Researcher: The target is a type II toxin-antitoxin system HicB family antitoxin from Gammaproteobacteria.

Target sequence: MQPYLIEMLWSAEDNAYLCIAPDLPGCSAVGDTPVEAVREMQDAMTAWLEACVAMGREQPQPIAQFRRVA

Starting minibinder: DSKSLNEELYIVLLKLSSLSSFTKEFIEGAQELRKLLRKLIKSPEPVSDDDIKAVKEVFKELREIAKNESYKEEIEDIEKRLLKILKKKQEEKR

Modeller: Every structure here, and every rise, fall or tie in binding, is computed rather than measured.

Researcher: Is any binding penalty predicted from changing the binder's Glu7 to Lys and Tyr10 to Pro?

Modeller: None, and no bonus, though the candidate has no reliable pose, so the tie says little. In the starting design, which stays, these first-helix residues graze the target's Ala54 and Met55 and rest on its Ala51, respectively.

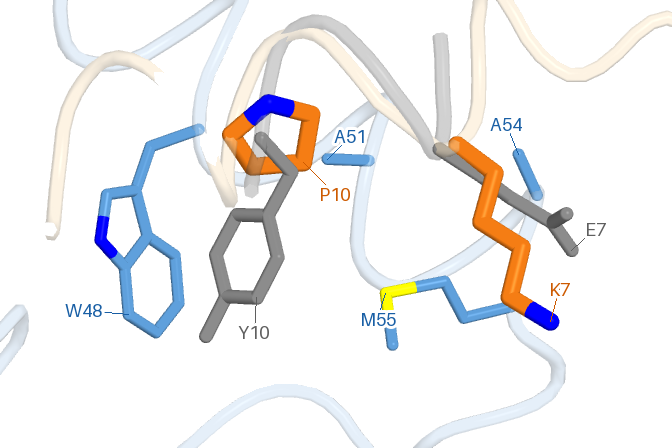
Tyr10 to Pro and Glu7 to Lys, overlaid on the earlier pose near Ala51, Ala54 and Met55, with old side chains gray, new ones orange and target residues blue. Dashes in these pictures mark polar contacts in a single prediction; the text counts only contacts that most of the models share.

Researcher: Should Ile27 to Leu with Lys42 to His, in the second helix, count as a predicted gain in binding?

Modeller: Yes, a large one, and both carry forward. Leu27 keeps the target's Val30 but leaves Ala29. His42 hydrogen-bonds to the target's Glu50, where lysine had no lasting contact. The binder's Tyr10 also bonds to Glu50, and its Phe22 meets the target's Ile20. The fit may improve broadly, but neither substitution can claim sole credit.

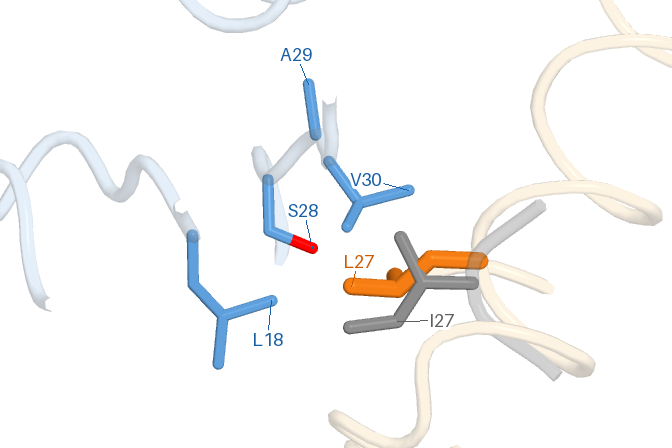
Ile27 to Leu beside the target's Ala29 and Val30.

Researcher: Do Leu14 to Tyr, Ser17 to Ala and Lys35 to His leave predicted binding unchanged?

Modeller: No, it rises sharply, and all are kept. Tyr14 retains leucine's packing against the target's Trp48, Ala51 and Met55 and adds a hydrogen bond to Arg57, plausibly helped by pairing a greasy ring with a polar tip. Ala17, like serine, only brushes the target's Gly26. His35 trades a salt bridge to the target's Glu40 for a hydrogen bond. The binder's Tyr10 loses its Glu50 bond, and the individual contributions remain unresolved.

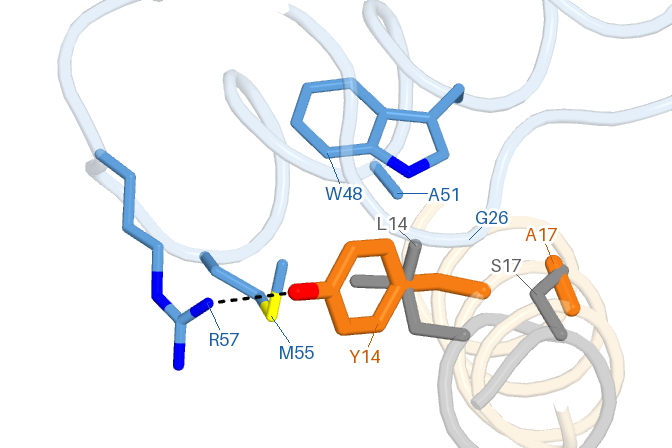
Leu14 to Tyr and Ser17 to Ala near the target's Gly26, Trp48, Ala51, Met55 and Arg57.

Researcher: Would Glu7 to Trp with Tyr10 to Leu be preferred over the running best?

Modeller: No, the running best is predicted to bind better. Trp7 lies against the target's Ala54 just as glutamate does. Leu10 keeps the target's Glu50 and Ala51 but loses Ala47, so the smaller side chain may cover this helix less well.

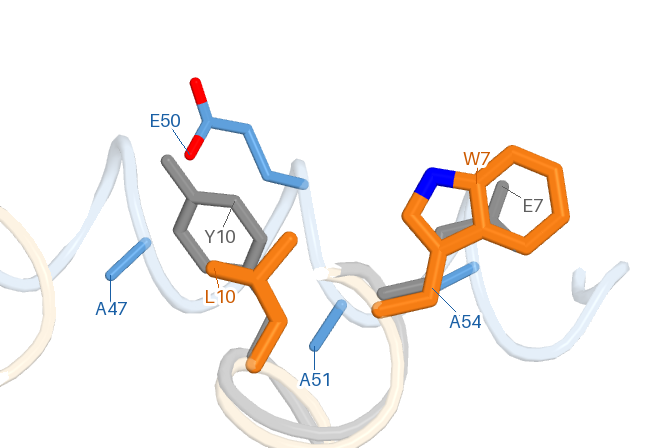
Tyr10 to Leu and Glu7 to Trp against the target's Ala47, Glu50, Ala51 and Ala54.

Researcher: Is a binding penalty expected from Val12 to Ile and Ser18 to Gln, in the first helix?

Modeller: None; the prediction is a bonus, and both join the running best. Position 12 makes no stable target contact either way. Gln18 hydrogen-bonds to the backbone of the target's Pro25, which serine does not, so its longer reach is the likelier explanation.

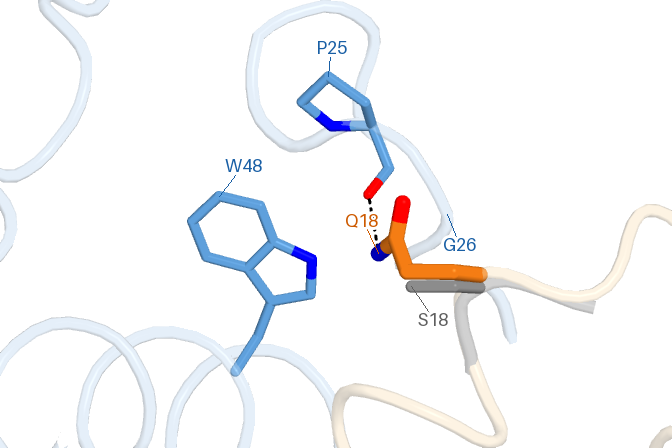
Ser18 to Gln beside the target's Pro25 and Gly26.

Researcher: Is Ile11 to Val with Tyr14 to Met a predicted gain-of-binding variant?

Modeller: No, it is modelled to lose binding. The shorter Val11 keeps the target's Met55 but gives up Ala54. Met14 preserves the hydrophobic packing but lacks the hydroxyl for the target's Arg57. Either loss could matter.

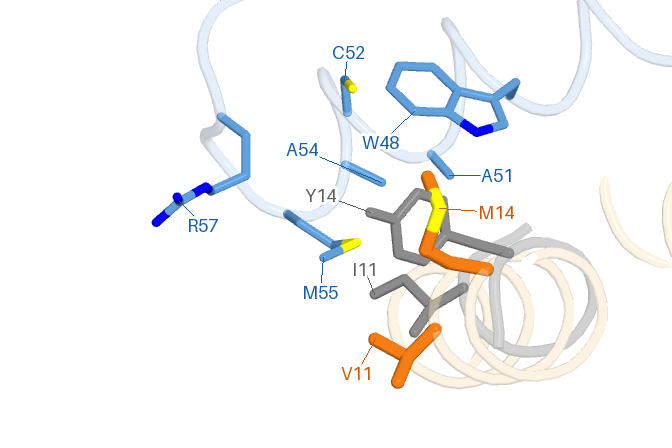
Tyr14 to Met and Ile11 to Val near the target's Trp48, Ala54, Met55 and Arg57.

Researcher: Does computed binding hold steady with Glu7 to Gln and Glu28 to Ile?

Modeller: Yes, so the running best stays. Gln7 still touches the target's Ala54. Ile28 removes a negative charge near the target's Asp32 and settles against Val30. That looks favorable, and the contacts don't explain why nothing is gained.

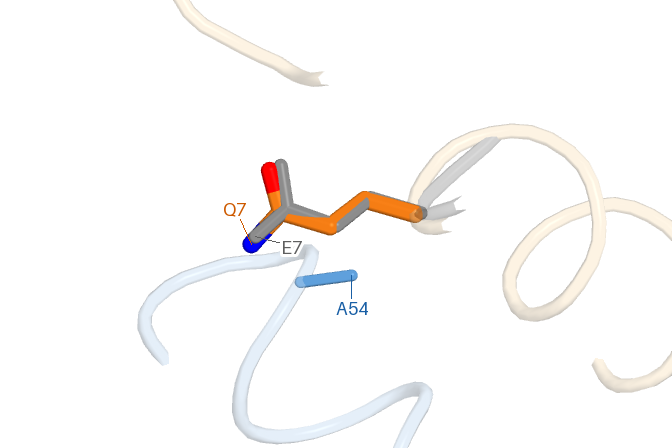
Glu7 to Gln beside the target's Ala54.

Researcher: Would Thr23 to Ser with Glu73 to Lys engage the target better than the running best?

Modeller: No, neither design has a predicted edge, so these are dropped. Loop position 23 skims the target's Asp14 with either residue, and position 73, in the fourth helix, holds no contact with either charge.

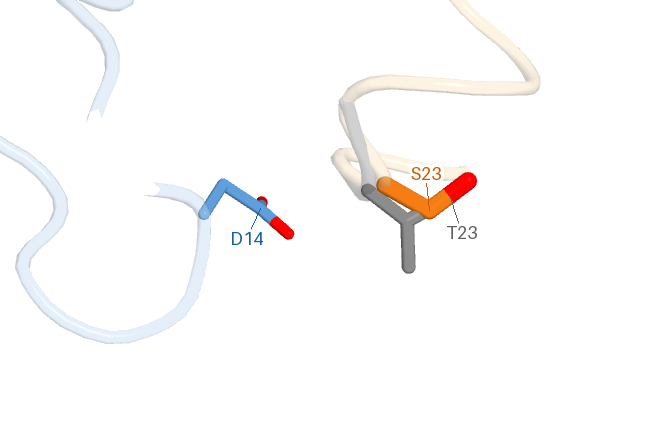
Thr23 to Ser beside the target's Asp14.

Researcher: Is there a modelled binding penalty from Tyr14 to Phe, Ala17 to Gly and His35 to Pro?

Modeller: Yes, a heavy one, and no dependable pose emerges. Phenylalanine lacks the hydroxyl that bonds to the target's Arg57, and proline cannot replace histidine's bond to Glu40. Glycine and proline also tend to destabilize helices, so several causes are possible.

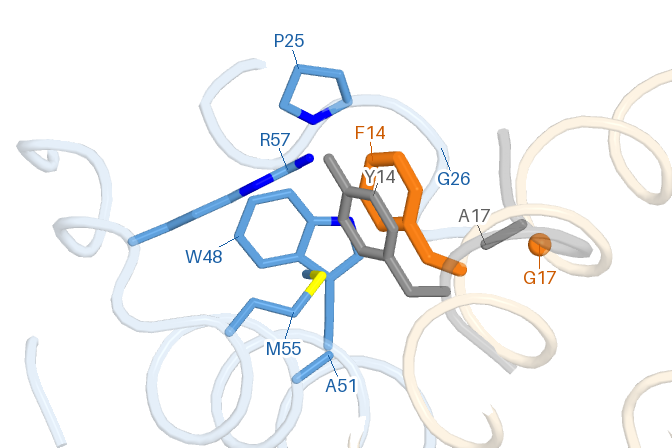
Tyr14 to Phe and Ala17 to Gly near the target's Gly26, Trp48 and Arg57.

Researcher: Should Lys3 to Arg, Tyr10 to Ile and Ala17 to Lys be considered a predicted gain?

Modeller: No, a large loss, with the pose uncertain. In the running best, Lys3 only grazes the target, Tyr10 covers the target's Ala47, Glu50 and Ala51, and Ala17 sits by its Gly26. Losing the ring or crowding that loop might hurt, but no new contacts can be trusted.

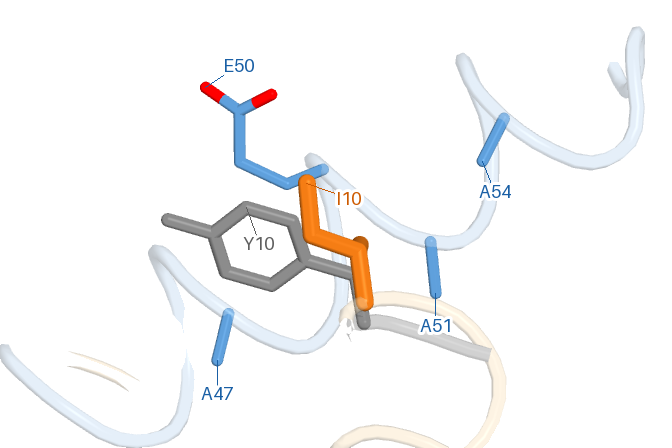
Tyr10 to Ile, overlaid on the earlier pose near the target's Ala47, Glu50 and Ala51.

Researcher: Do Tyr10 to Phe and Gln18 to Tyr leave predicted binding where it is?

Modeller: No, it falls steeply. Phe10 loses the target's Ala47, and the binder's Ile11 slips off Ala54. Tyr18 leans on the target's Pro25 without glutamine's backbone hydrogen bond, suggesting that bulk may be a poor replacement for that bond.

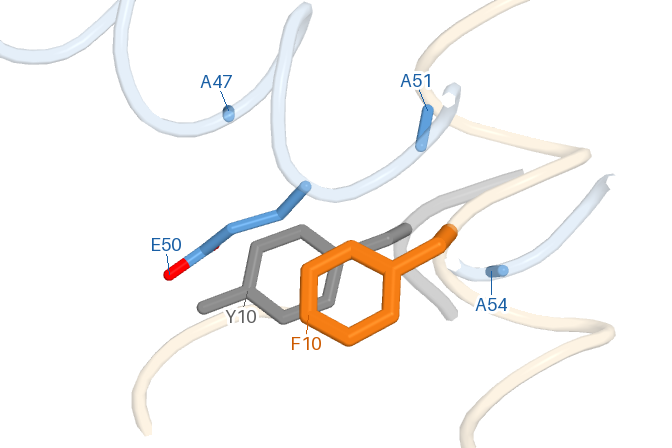
Tyr10 to Phe against the target's Ala47, Glu50 and Ala51.

Researcher: Would Lys3 to Asn, Leu27 to Phe and Arg34 to Gln be preferred over the running best?

Modeller: No, the running best is expected to bind far better, and this candidate cannot be placed confidently. The binder's Arg34 forms salt bridges with the target's Glu40 and Asp43, bonds to the Glu40 backbone and lies along Ala44 and Ala47. Neutral glutamine cannot supply those bridges, though a bulky Phe27 near the target's Val30 could also contribute.

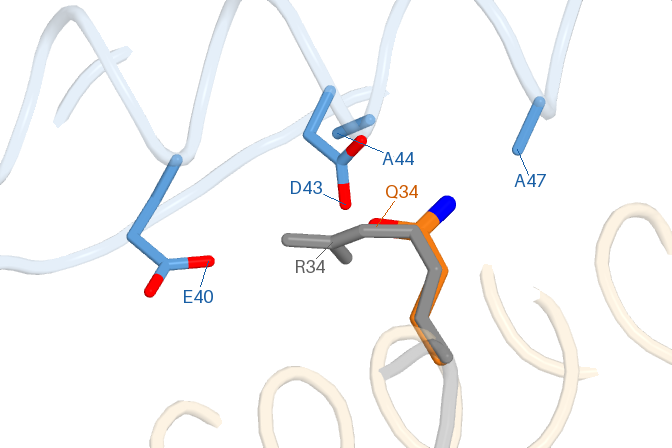
Arg34 to Gln, overlaid on the earlier pose near the target's Glu40, Asp43, Ala44 and Ala47.

Researcher: Any predicted binding penalty from Ala17 to Thr and Arg38 to Leu?

Modeller: None, and no bonus, so neither is kept. Thr17 fits against the target's Gly26 and Trp48, while Leu38 gives up arginine's salt bridge to Asp43. The effects may cancel, or both may be small.

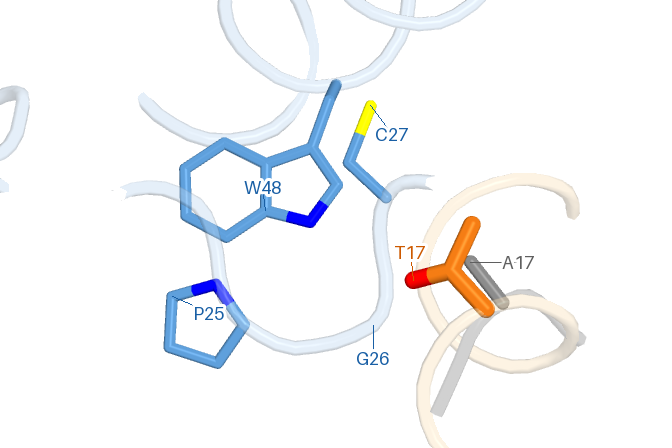
Ala17 to Thr beside the target's Gly26 and Trp48.

Researcher: Is Glu7 to Val with Thr23 to Ser expected to gain binding?

Modeller: No, it is predicted to lose a great deal. Val7 scarcely reaches the target's Ala54, the binder's Ile11 loses that residue, and its Tyr10 moves from Ala47 to Ala54. Ser23 still skims the target's Asp14 and was tolerated earlier, which points to valine, a short, branched residue less suited to helices.

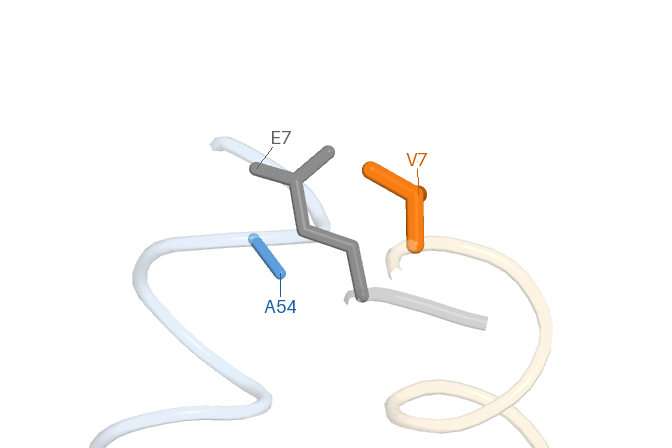
Glu7 to Val beside the target's Ala54.

Researcher: Is computed binding unchanged by Lys3 to Trp, Glu7 to Val and Arg34 to Gln?

Modeller: No, it drops greatly, and the pose shifts. Trp3 finds no lasting contact, Val7 hardly meets the target's Ala54, and Gln34 keeps only Ala47, losing the salt bridges. The binder's Tyr10, Ile11 and Tyr14 all shed some packing, so both helices appear to loosen.

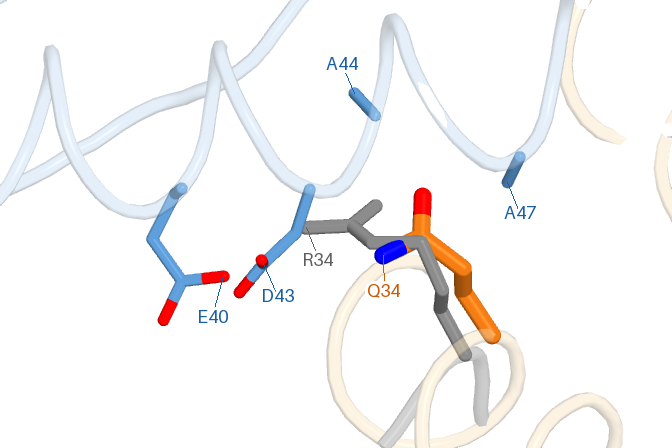
Arg34 to Gln near the target's Glu40, Asp43 and Ala47.

Researcher: Would Tyr10 to Lys, Phe22 to Tyr and Ser70 to Glu be preferred over the running best?

Modeller: No, the predictions are about level, so the running best stays. Lys10 lies on the target's Glu50 and Ala54, leaving Ala47 and Ala51, so tyrosine's coverage is apparently not essential. Tyr22 keeps phenylalanine's contacts with the target's Ile20 and Ser28, and loop position 70 stays uninvolved. The binder's Arg38 gains a salt bridge to Glu50, which might compensate.

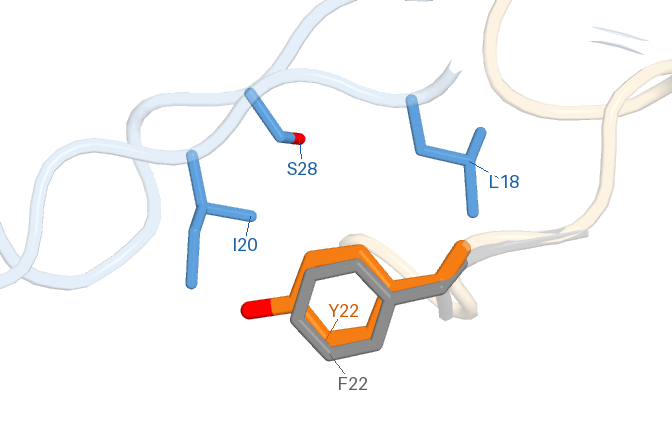
Phe22 to Tyr beside the target's Ile20 and Ser28.

Researcher: Which design is best overall?

Modeller: The one carrying Val12 to Ile, Leu14 to Tyr, Ser17 to Ala, Ser18 to Gln, Ile27 to Leu, Lys35 to His and Lys42 to His. It is predicted to bind far better than the start, with a confident interface, although the His42 bond no longer appears.

Final sequence: DSKSLNEELYIILYKLAQLSSFTKEFLEGAQELRHLLRKLIHSPEPVSDDDIKAVKEVFKELREIAKNESYKEEIEDIEKRLLKILKKKQEEKR

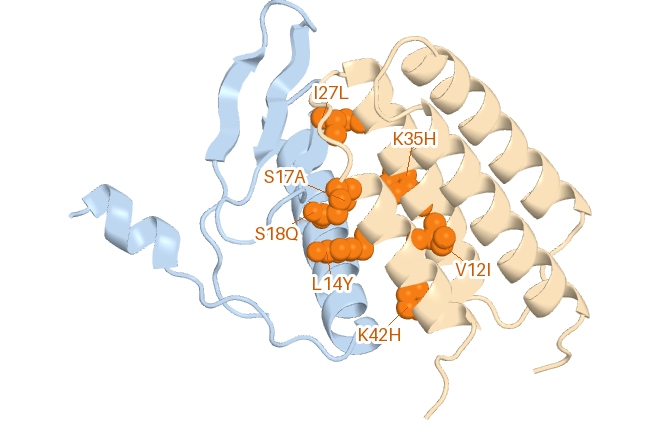
The final complex, with the target pale blue, the binder pale orange and side chains that differ from the start as orange spheres.

Researcher: What does this target want from a binder?

Modeller: The predictions favor a first helix that covers the target's hydrophobic patch from Ala47 to Met55 using Tyr10, Ile11 and Tyr14, with polar tips on Tyr14 and Gln18 reaching the target's Arg57 and Pro25 backbone. An aromatic at binder position 22 suits the target's Ile20.

In the second helix, they favor Leu27 on the target's Val30, Lys24 pairing with Asp32, Gln31 bonding to the Val30 backbone, and Arg34 and His35 facing the acidic patch of Glu40 and Asp43. Binder positions 23, 28, 38, 70 and 73 look more forgiving.

The predictions argue against valine at position 7, removing Arg34's charge or Tyr14's hydroxyl, and putting Leu, Ile or Phe at position 10. Each was tried alongside other substitutions, so these cautions remain inferences.